The target is a DUF2922 domain-containing protein from Acidobacteriota, possibly just one domain of it.

Target sequence: MKTFEVQFRYRDRNEVTVESTVKVDASSLPGAVGKAAREFVKGLDRKQRFDMNKNGLEITAKSVATTTSAQAETPSAEAAAR

The binder is an antibody Fv, with its heavy chain (HC) and light chain (LC) each numbered sequentially.

Starting design: VH: QVQLQQSGPELVRPGASVKMSCKASGYTFTKYLMHWVKQRPGQALEWIGMISPDDGETTLNQKFRGKATLNVDKSSNTAYMQLSSLTSEDSAVYYCARDSYGLDYWGQGTTLTVSS VL: DIQMTQSPASLSASVGETVTITCRASENIDWELTWYQQKQGKSPQLLVYNADKLAEGVPSRFSGSGSGTQFSLKINSLQPEDFGGYFCQHFSFSSSTFGGGTKLEVK

Structure prediction before any mutation:
């Protein structure tokens, strides 16, 4: 099992970018994307899902280092976007 | 308080058209989808379709394409449904319902009777 | 299109009993299942969304469960106000289907 960071982005009805990052453990990148997407979508109301379906959903995924070591590159900046 | 106030009962002849309304109050009209649902006496609910009030985009059940037309008037917070080419099969109660994570608020229903 | 098979069509029970109503989807619908209550002559009311989440104001004696194709609504310790109709619904962006309904009657 590896930890993956999966970022989701779409524009809502007001053209504001909605952005969310989900961390999941999975054995593969496709498995991680599927697991994270189901979690992300379940948290949306139906209007949000409608807007996402209309405007498209951008998905970016990568494997990440574990958090067990202090020398790791910090995850500090990439999820700070509004 | 969230309220959906539907127009009154309609008695119409076969072949006619009817337009019914659903006036929303107590919430931001454009923030939620609006659905329309049919229920014949003693029968299950049947989904007609939905409309996004901010741009008027609709999705209809294939069964109701050519039968139902959905519209909104954002200035009056009102959704409309028109049914055309009426037959006795269209006699039913019609509901509007607001959608969040499910249809959380429903109108009181509009009864349509199509008499020969 | 997805078919929703709801069972039983009718059910008799006494106040204080526990009952379970089920819905089966013709294909996987993940968690996209809602439950409604409809008393005779009234509009439906939302009970459960996302298969297992109680809507605001719904008593905790109601619970939903299931995922994929098999879903259940359980009502513990029935109260007099719980008798009436119950419907499940699947919704997607392109369509929605209601189950055939269950009439819960006092024995």
């Amino acid at each position: 099992m590896k930890t993956f960071e999966v970022q989701f982005r779409y524009r809502d009805r007001n053209e504001v970018t909605v952005e969310s990052t989900v961390k999941v453990d999975a054995s593969s990148l496709p498995g991680a994307v599927g697991k994270a997407a189901r979690e992300f979508v379940k948290g949306l109301d139906r209007k949000q899902r409608f807007d996402m379906n209309k405007n498209g959903l951008e998905i970016t995924a990568k494997s990440v280092a574990t958090t067990t070591s202090a020398q790791a590159e910090t995850p500090s900046a990439e999820a700070a976007a509004r | 308080q969230v309220q959906l106030q539907q127009s009154g009962p309609e008695l119409v002849r076969p072949g006619a058209s009817v337009k019914m309304s659903c006036k929303a109050s107590g919430y931001t009209f454009t923030k939620y989808l609006m659905h329309w649902v049919k229920q014949r006496p003693g029968q299950a609910l049947e989904w007609i379709g939905m409309i996004s009030p901010d741009d008027g985009e609709t999705t209809l059940n294939q069964k109701f394409r050519g039968k139902a037309t959905l519209n909104v008037d954002k200035s009056s917070n009102t959704a409309y449904m028109q049914l055309s080419s009426l037959t006795s099969e269209d006699s039913a109660v019609y509901y509007c319902a607001r959608d969040s994570y499910g249809l959380d608020y429903w109108g009181q229903g509009t009864t349509l009777t199509v008499s020969s | 299109d997805i078919q929703m098979t709801q069972s039983p069509a009718s059910l008799s029970a006494s106040v204080g009993e526990t009952v379970t109503i089920t819905c089966r989807a013709s294909e996987n619908i993940d968690w996209e299942l809602t439950w409604y209550q409809q008393k005779q002559g009234k509009s439906p009311q939302l009970l459960v969304y996302n298969a297992d989440k109680l809507a605001e104001g719904v008593p905790s004696r109601f619970s939903g469960s299931g995922s994929g194709t098999q879903f259940s609504l359980k009502i513990n310790s029935l109260q007099p106000e719980d008798f009436g109709g119950y419907f499940c619904q699947h919704f997607s962006f392109s369509s929605s289907t209601f189950g055939g309904g269950t009439k819960l009657e006092v024995k």

The site is mostly helical and rich in positive charge. Target R38, V41, K42, G43, R46, K47, R49, F50, D51, N53 and K54 lie in helices, and R13, L44 and D45 lie in loops. Every structure and binding outcome here comes from computation, not from experiment.

## Trial 1: HC 101

Problem: What does HC Y101G, in CDR-H3, do to the starting design?

Solution: It is expected to hurt. The tyrosine hydrogen-bonds to the backbone of target G43 and rests against L44 and D45. Glycine gives this up for a backbone hydrogen bond to target R46. HC S100 and LC N50 also lose their bonds to the target backbone, so the ring may help seat the surrounding loops.

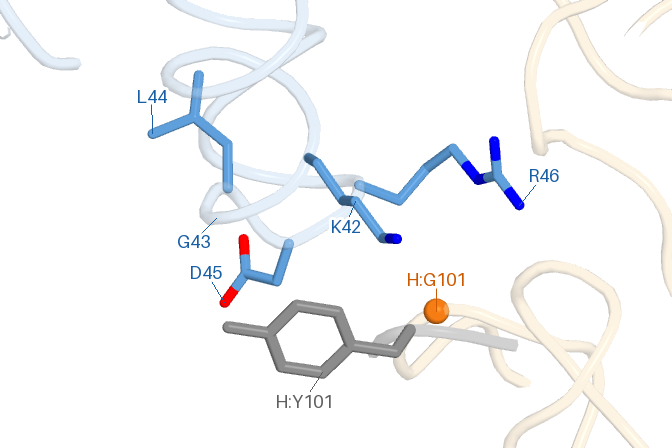
HC Y101G near target K42 through R46, with the old side chain gray, the new one orange and target residues blue. Dashes in these pictures mark polar contacts in a single prediction; the text goes by what most predictions agree on, which may be fewer bonds.

## Trial 2: HC 33

Problem: How does HC L33Y, in CDR-H1, compare with the starting design?

Solution: Predicted binding is about the same. Tyrosine keeps leucine's contacts with target R46, K47 and F50 and adds a hydrogen bond to R13. Other hydrogen bonds appear, but HC S52 leaves target F50 and HC D54 no longer lies against R13. Gains and losses may cancel, and leucine stays.

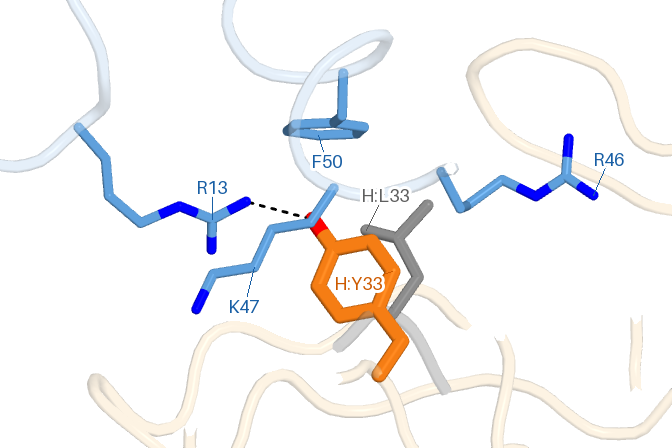
HC L33Y with target R13, R46, K47 and F50.

## Trial 3: HC 32 and 101

Problem: What follows from HC Y32Q + Y101S, which replaces aromatic rings in CDR-H1 and CDR-H3?

Solution: The pair is predicted to bind far worse, and the complex cannot be modelled reliably. HC Y32 only grazes target K47, whereas Y101 covers G43, L44 and D45. Losing the latter ring would fit trial 1, but this trial cannot separate the mutations.

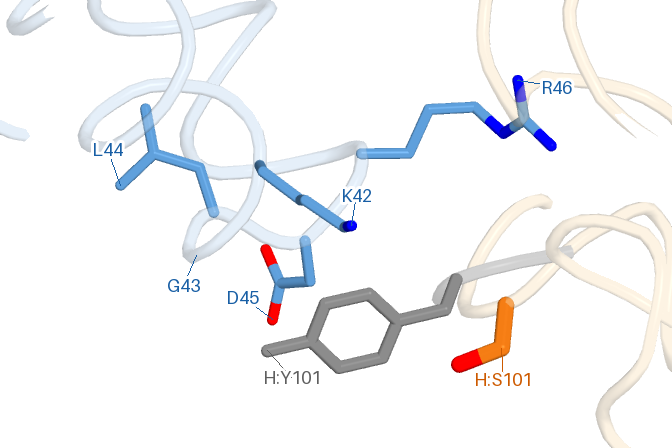
HC Y101S with target K42 through R46.

## Trial 4: LC 91 and 92

Problem: Does LC F91Y + S92D, in CDR-L3, change the picture?

Solution: Little change in binding is expected, and neither mutation is kept. Either ring at LC 91 lies against target R46. Neither serine nor aspartate at LC 92 makes a lasting contact, so the added negative charge apparently finds no partner, even on this basic site.

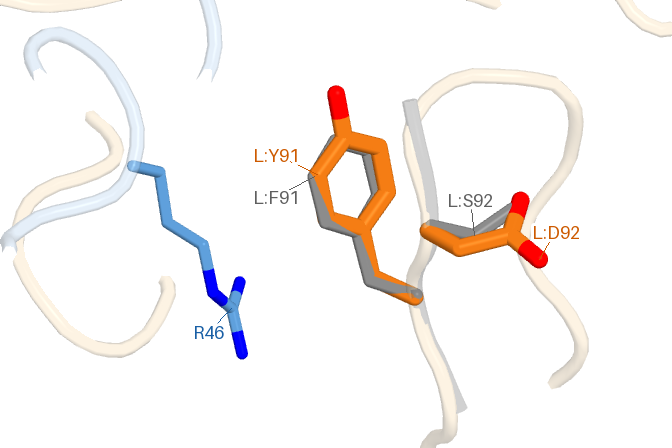
LC F91Y + S92D with target R46.

## Trial 5: HC 52, 99 and 101

Problem: How does the design respond to HC S52T + D99W + Y101V, in CDR-H2 and CDR-H3?

Solution: These mutations are expected to hurt greatly, and no dependable pose emerges. In the starting design, HC S52 touches target F50, D99 forms a salt bridge with R46, and Y101 covers G43 through D45. Tryptophan cannot make that bridge and valine has less reach than a ring. Either could matter, but neither is isolated.

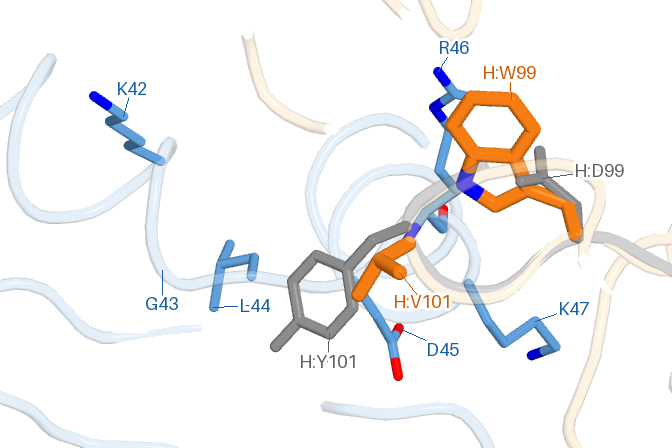
HC Y101V + D99W, laid onto the earlier design's pose, with target K42 through K47.

## Trial 6: HC 33, LC 50 and 93

Problem: What happens with HC L33W + LC N50W + LC F93Q?

Solution: Far worse binding is predicted, with no trustworthy placement of the antibody. Beforehand, HC L33 meets target R46, K47 and F50, LC N50 hydrogen-bonds to the K42 backbone, and LC F93 meets R49 and N53. The bulky tryptophans may crowd the interface, though that remains a guess.

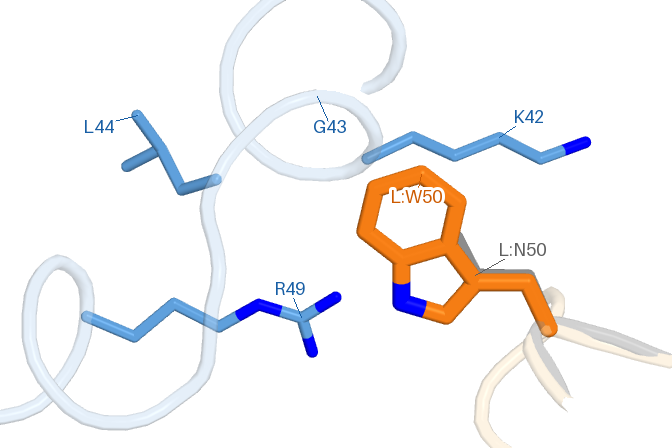
LC N50W, laid onto the earlier design's pose, with target K42, G43, L44 and R49.

## Trial 7: HC 102, LC 32 and 91

Problem: What is the effect of HC G102Q + LC E32G + LC F91L?

Solution: The set is expected to hurt badly, leaving the pose uncertain. It removes the LC E32 salt bridge to target R49 and the LC F91 ring beside R46. It also adds a side chain at HC 102, where glycine just brushes R46. Disturbing the surroundings of these arginines may be the cost, but no single mutation can be blamed.

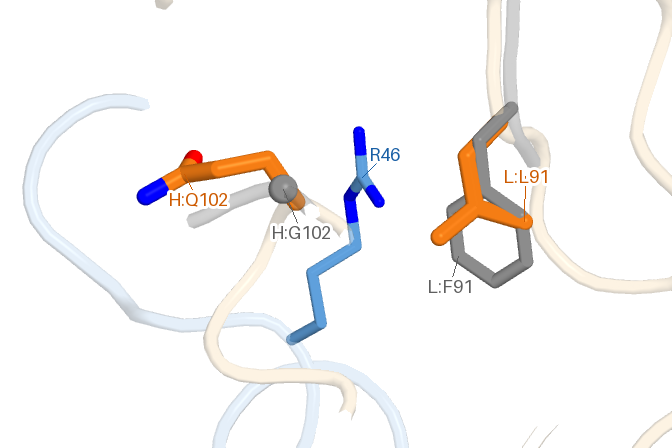
LC F91L + HC G102Q, laid onto the earlier design's pose, with target R46.

## Trial 8: LC 30

Problem: Does lengthening an acid in CDR-L1 through LC D30E matter?

Solution: Predicted binding hardly moves. Aspartate only skims target R38, while glutamate reaches far enough to lie against it. No salt bridge appears, which may be why the closer contact adds little. Aspartate stays.

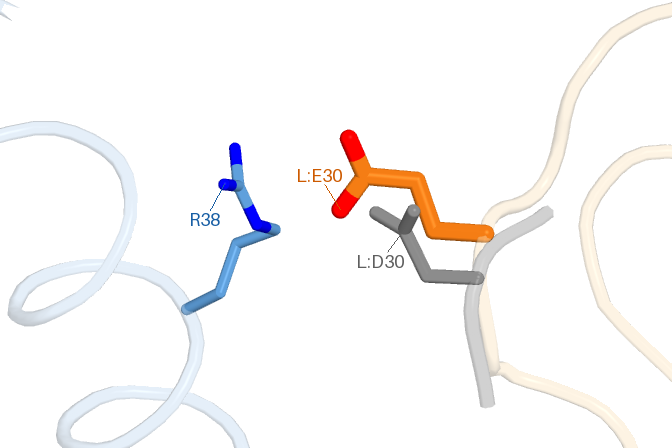
LC D30E with target R38.

## Trial 9: LC 93

Problem: How does LC F93S, in CDR-L3, fare?

Solution: It is predicted to bind about as well as the starting design, which remains the best design so far. Phenylalanine rests against target R49 and N53, while serine makes only glancing contact with N53. The ring apparently contributes little, a reminder that a visible contact need not be an important one.

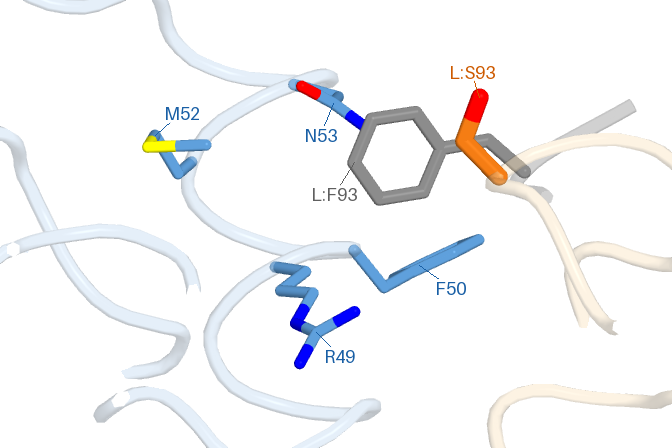
LC F93S with target R49, F50, M52 and N53.

## Trial 10: HC 52 and 101, LC 93

Problem: What comes of HC S52F + HC Y101F + LC F93M?

Solution: The combination is expected to help and becomes the best design so far. At HC 52, serine touches only target F50, whereas phenylalanine also reaches R13 and K47. HC F101 loses tyrosine's hydrogen bond but still covers target G43, L44 and D45. LC M93 trades target R49 for F50 and keeps N53.

Nearby, HC E57 gains a salt bridge to target R13, HC D55 loses its bridge to K54, and HC D54 is no longer close to the like-charged target D51. Fuller nonpolar cover around F50 plausibly contributes, but the credit belongs to the set.

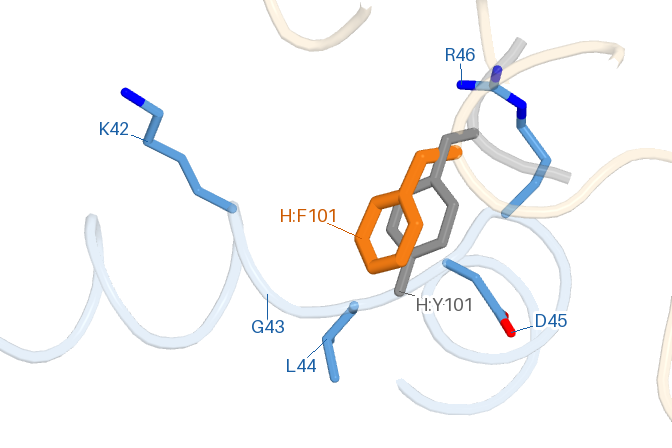
HC Y101F with target K42 through R46.

## Trial 11: LC 32

Problem: On this new background, what does LC E32D do in CDR-L1?

Solution: No real difference in binding is predicted. Glutamate lies along target R49 and forms a salt bridge with it. The shorter aspartate loses that packing but bridges to both R46 and R49. The trade seems even, and glutamate is retained.

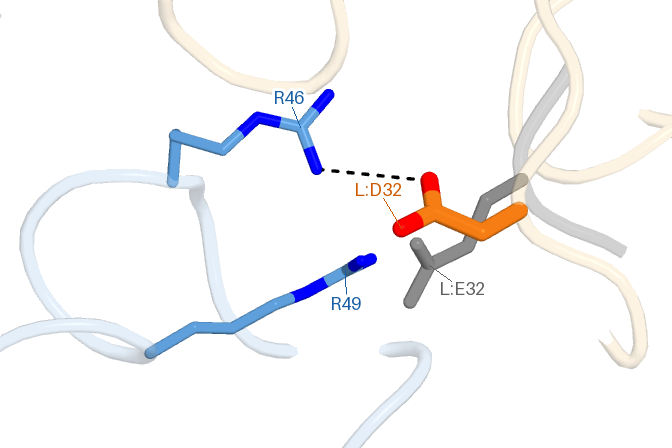
LC E32D with target R46 and R49.

## Trial 12: LC 31

Problem: What does a smaller ring in CDR-L1, LC W31F, bring?

Solution: The variant is predicted to bind better, and the mutation is carried forward. Both rings sit against target R38, V41 and K42, where valine and the carbon stems of the basic residues offer nonpolar surface. LC N50 now also leans on target K42, while HC D54 loses contact with R13 and N14. Phenylalanine may fit more snugly, though the contacts do not clearly explain the gain.

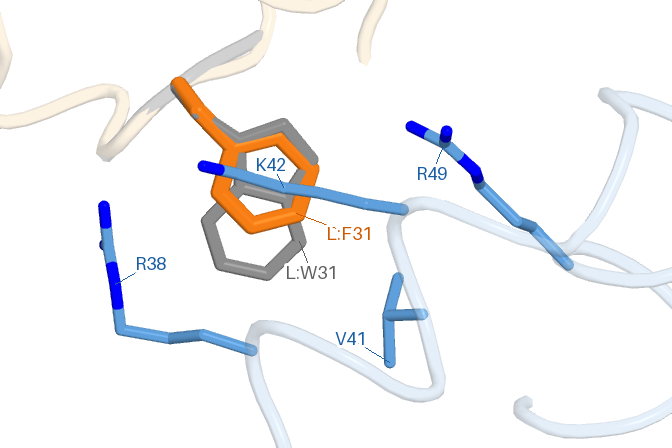
LC W31F with target R38, V41, K42 and R49, the old binder laid onto the new pose.

## Trial 13: LC 31

Problem: And what of LC F31H at the same position?

Solution: Histidine is expected to hurt a great deal, so phenylalanine stays. The new ring keeps target K42 but loses R38 and V41. Being smaller and more polar, it probably covers this patch poorly.

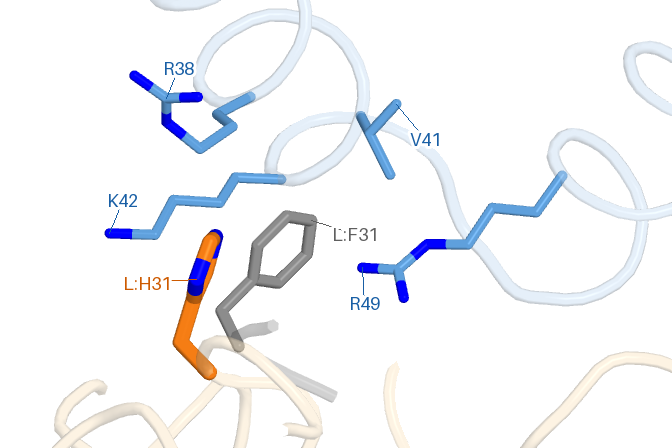
LC F31H with target R38, V41, K42 and R49.

## Trial 14: HC 59 and LC 92

Problem: How does HC T59V + LC S92F, in CDR-H2 and CDR-L3, compare?

Solution: Better binding is predicted, making this the best design so far. HC T59 has no lasting contact, but valine, similar in shape and nonpolar, meets target F50. LC S92 only brushes F50, while phenylalanine settles against N53. LC M93 also reaches target K54, and LC T34 hydrogen-bonds to R46, although LC E32 loses its bridge to R49. The added packing may outweigh that loss, with each mutation's share unknown.

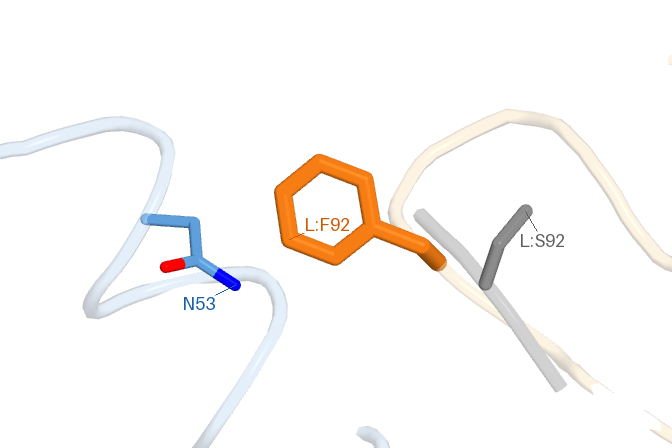
LC S92F with target N53.

## Trial 15: LC 31, 50 and 91

Problem: What results from LC F31V + N50R + F91M, spanning the light-chain CDRs?

Solution: This variant is predicted to bind much worse and is set aside. Valine loses the ring's hold on target R38, V41 and K42. Arginine at LC 50 still touches K42, but gives up asparagine's hydrogen bonds to the K42 backbone and R49, and brings positive charge close to R49. Methionine at LC 91 keeps contact with R46. Lost packing and charge repulsion are both plausible causes.

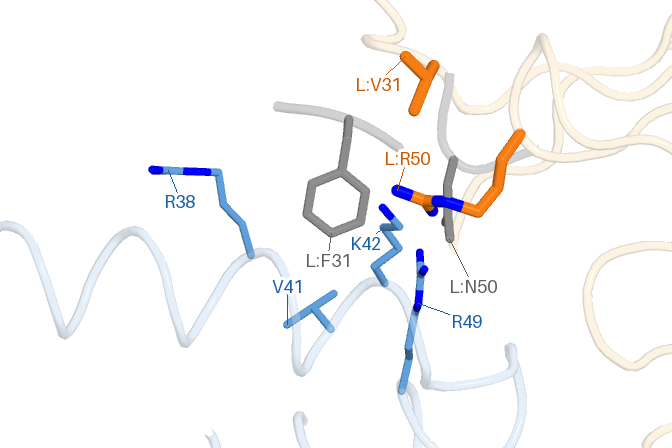
LC N50R + F31V with target R38, V41, K42 and R49.

## Trial 16: HC 103 and LC 31

Problem: What does HC L103E + LC F31Y do?

Solution: The pair is expected to hurt severely and is not kept. Tyrosine preserves the contacts with target R38, V41 and K42. HC L103, in CDR-H3, lightly touches target R46, while glutamate finds no stable partner. HC S100 loses its backbone hydrogen bond with target R46, and HC F101 leaves L44. The new charge may unsettle CDR-H3, but the tyrosine's hydroxyl cannot be ruled out.

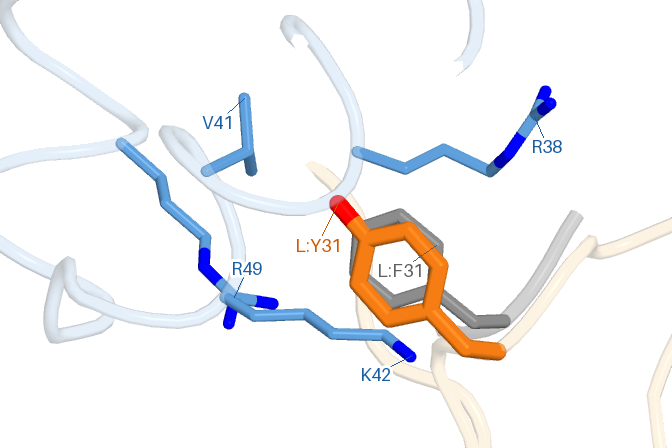
LC F31Y with target R38, V41, K42 and R49.

## The overall best design

The design from trial 14 carries HC S52F + T59V + Y101F and LC W31F + S92F + F93M. It is predicted to bind far better than the start, with a confidently modelled interface.

Final design: VH: QVQLQQSGPELVRPGASVKMSCKASGYTFTKYLMHWVKQRPGQALEWIGMIFPDDGETVLNQKFRGKATLNVDKSSNTAYMQLSSLTSEDSAVYYCARDSFGLDYWGQGTTLTVSS VL: DIQMTQSPASLSASVGETVTITCRASENIDFELTWYQQKQGKSPQLLVYNADKLAEGVPSRFSGSGSGTQFSLKINSLQPEDFGGYFCQHFFMSSSTFGGGTKLEVK

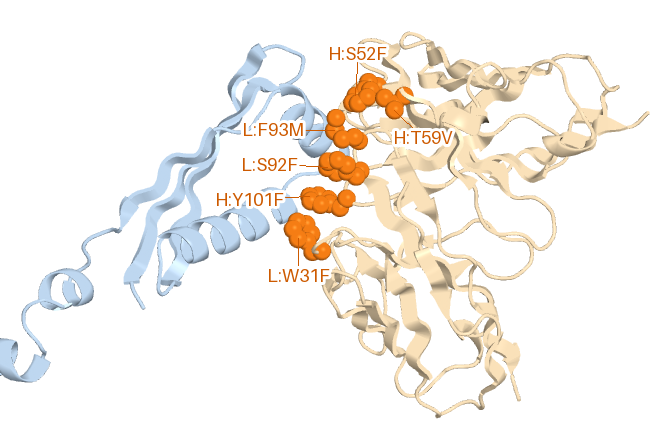
The whole final complex, with the target pale blue, the binder pale orange and side chains that differ from the start as orange spheres.

## What this target wants

The predictions favor nonpolar side chains around target F50, supplied by HC M50, F52 and V59 and LC M93, with LC F92 beside target N53. They favor a ring at HC 101 over target G43 through D45, and phenylalanine at LC 31 against R38, V41 and K42.

Polar partners complete the modelled interface. HC D54, D55 and E57 pair with target K47, R13 and K54. Target R46 is surrounded by the HC D99 salt bridge, hydrogen bonds from the HC S100 backbone and LC T34 and Q89, and packing from HC L33 and LC F91. LC N50 hydrogen-bonds to target K42 and R49.

The predictions argue against glycine at HC 101 and histidine at LC 31. Combined mutations suggest, less certainly, avoiding bulk or positive charge at LC 50, removal of the acid at HC 99, and a charge at HC 103. Extra negative charge is not automatically useful on this basic site: the favored designs keep their existing acids and add well-placed nonpolar contact.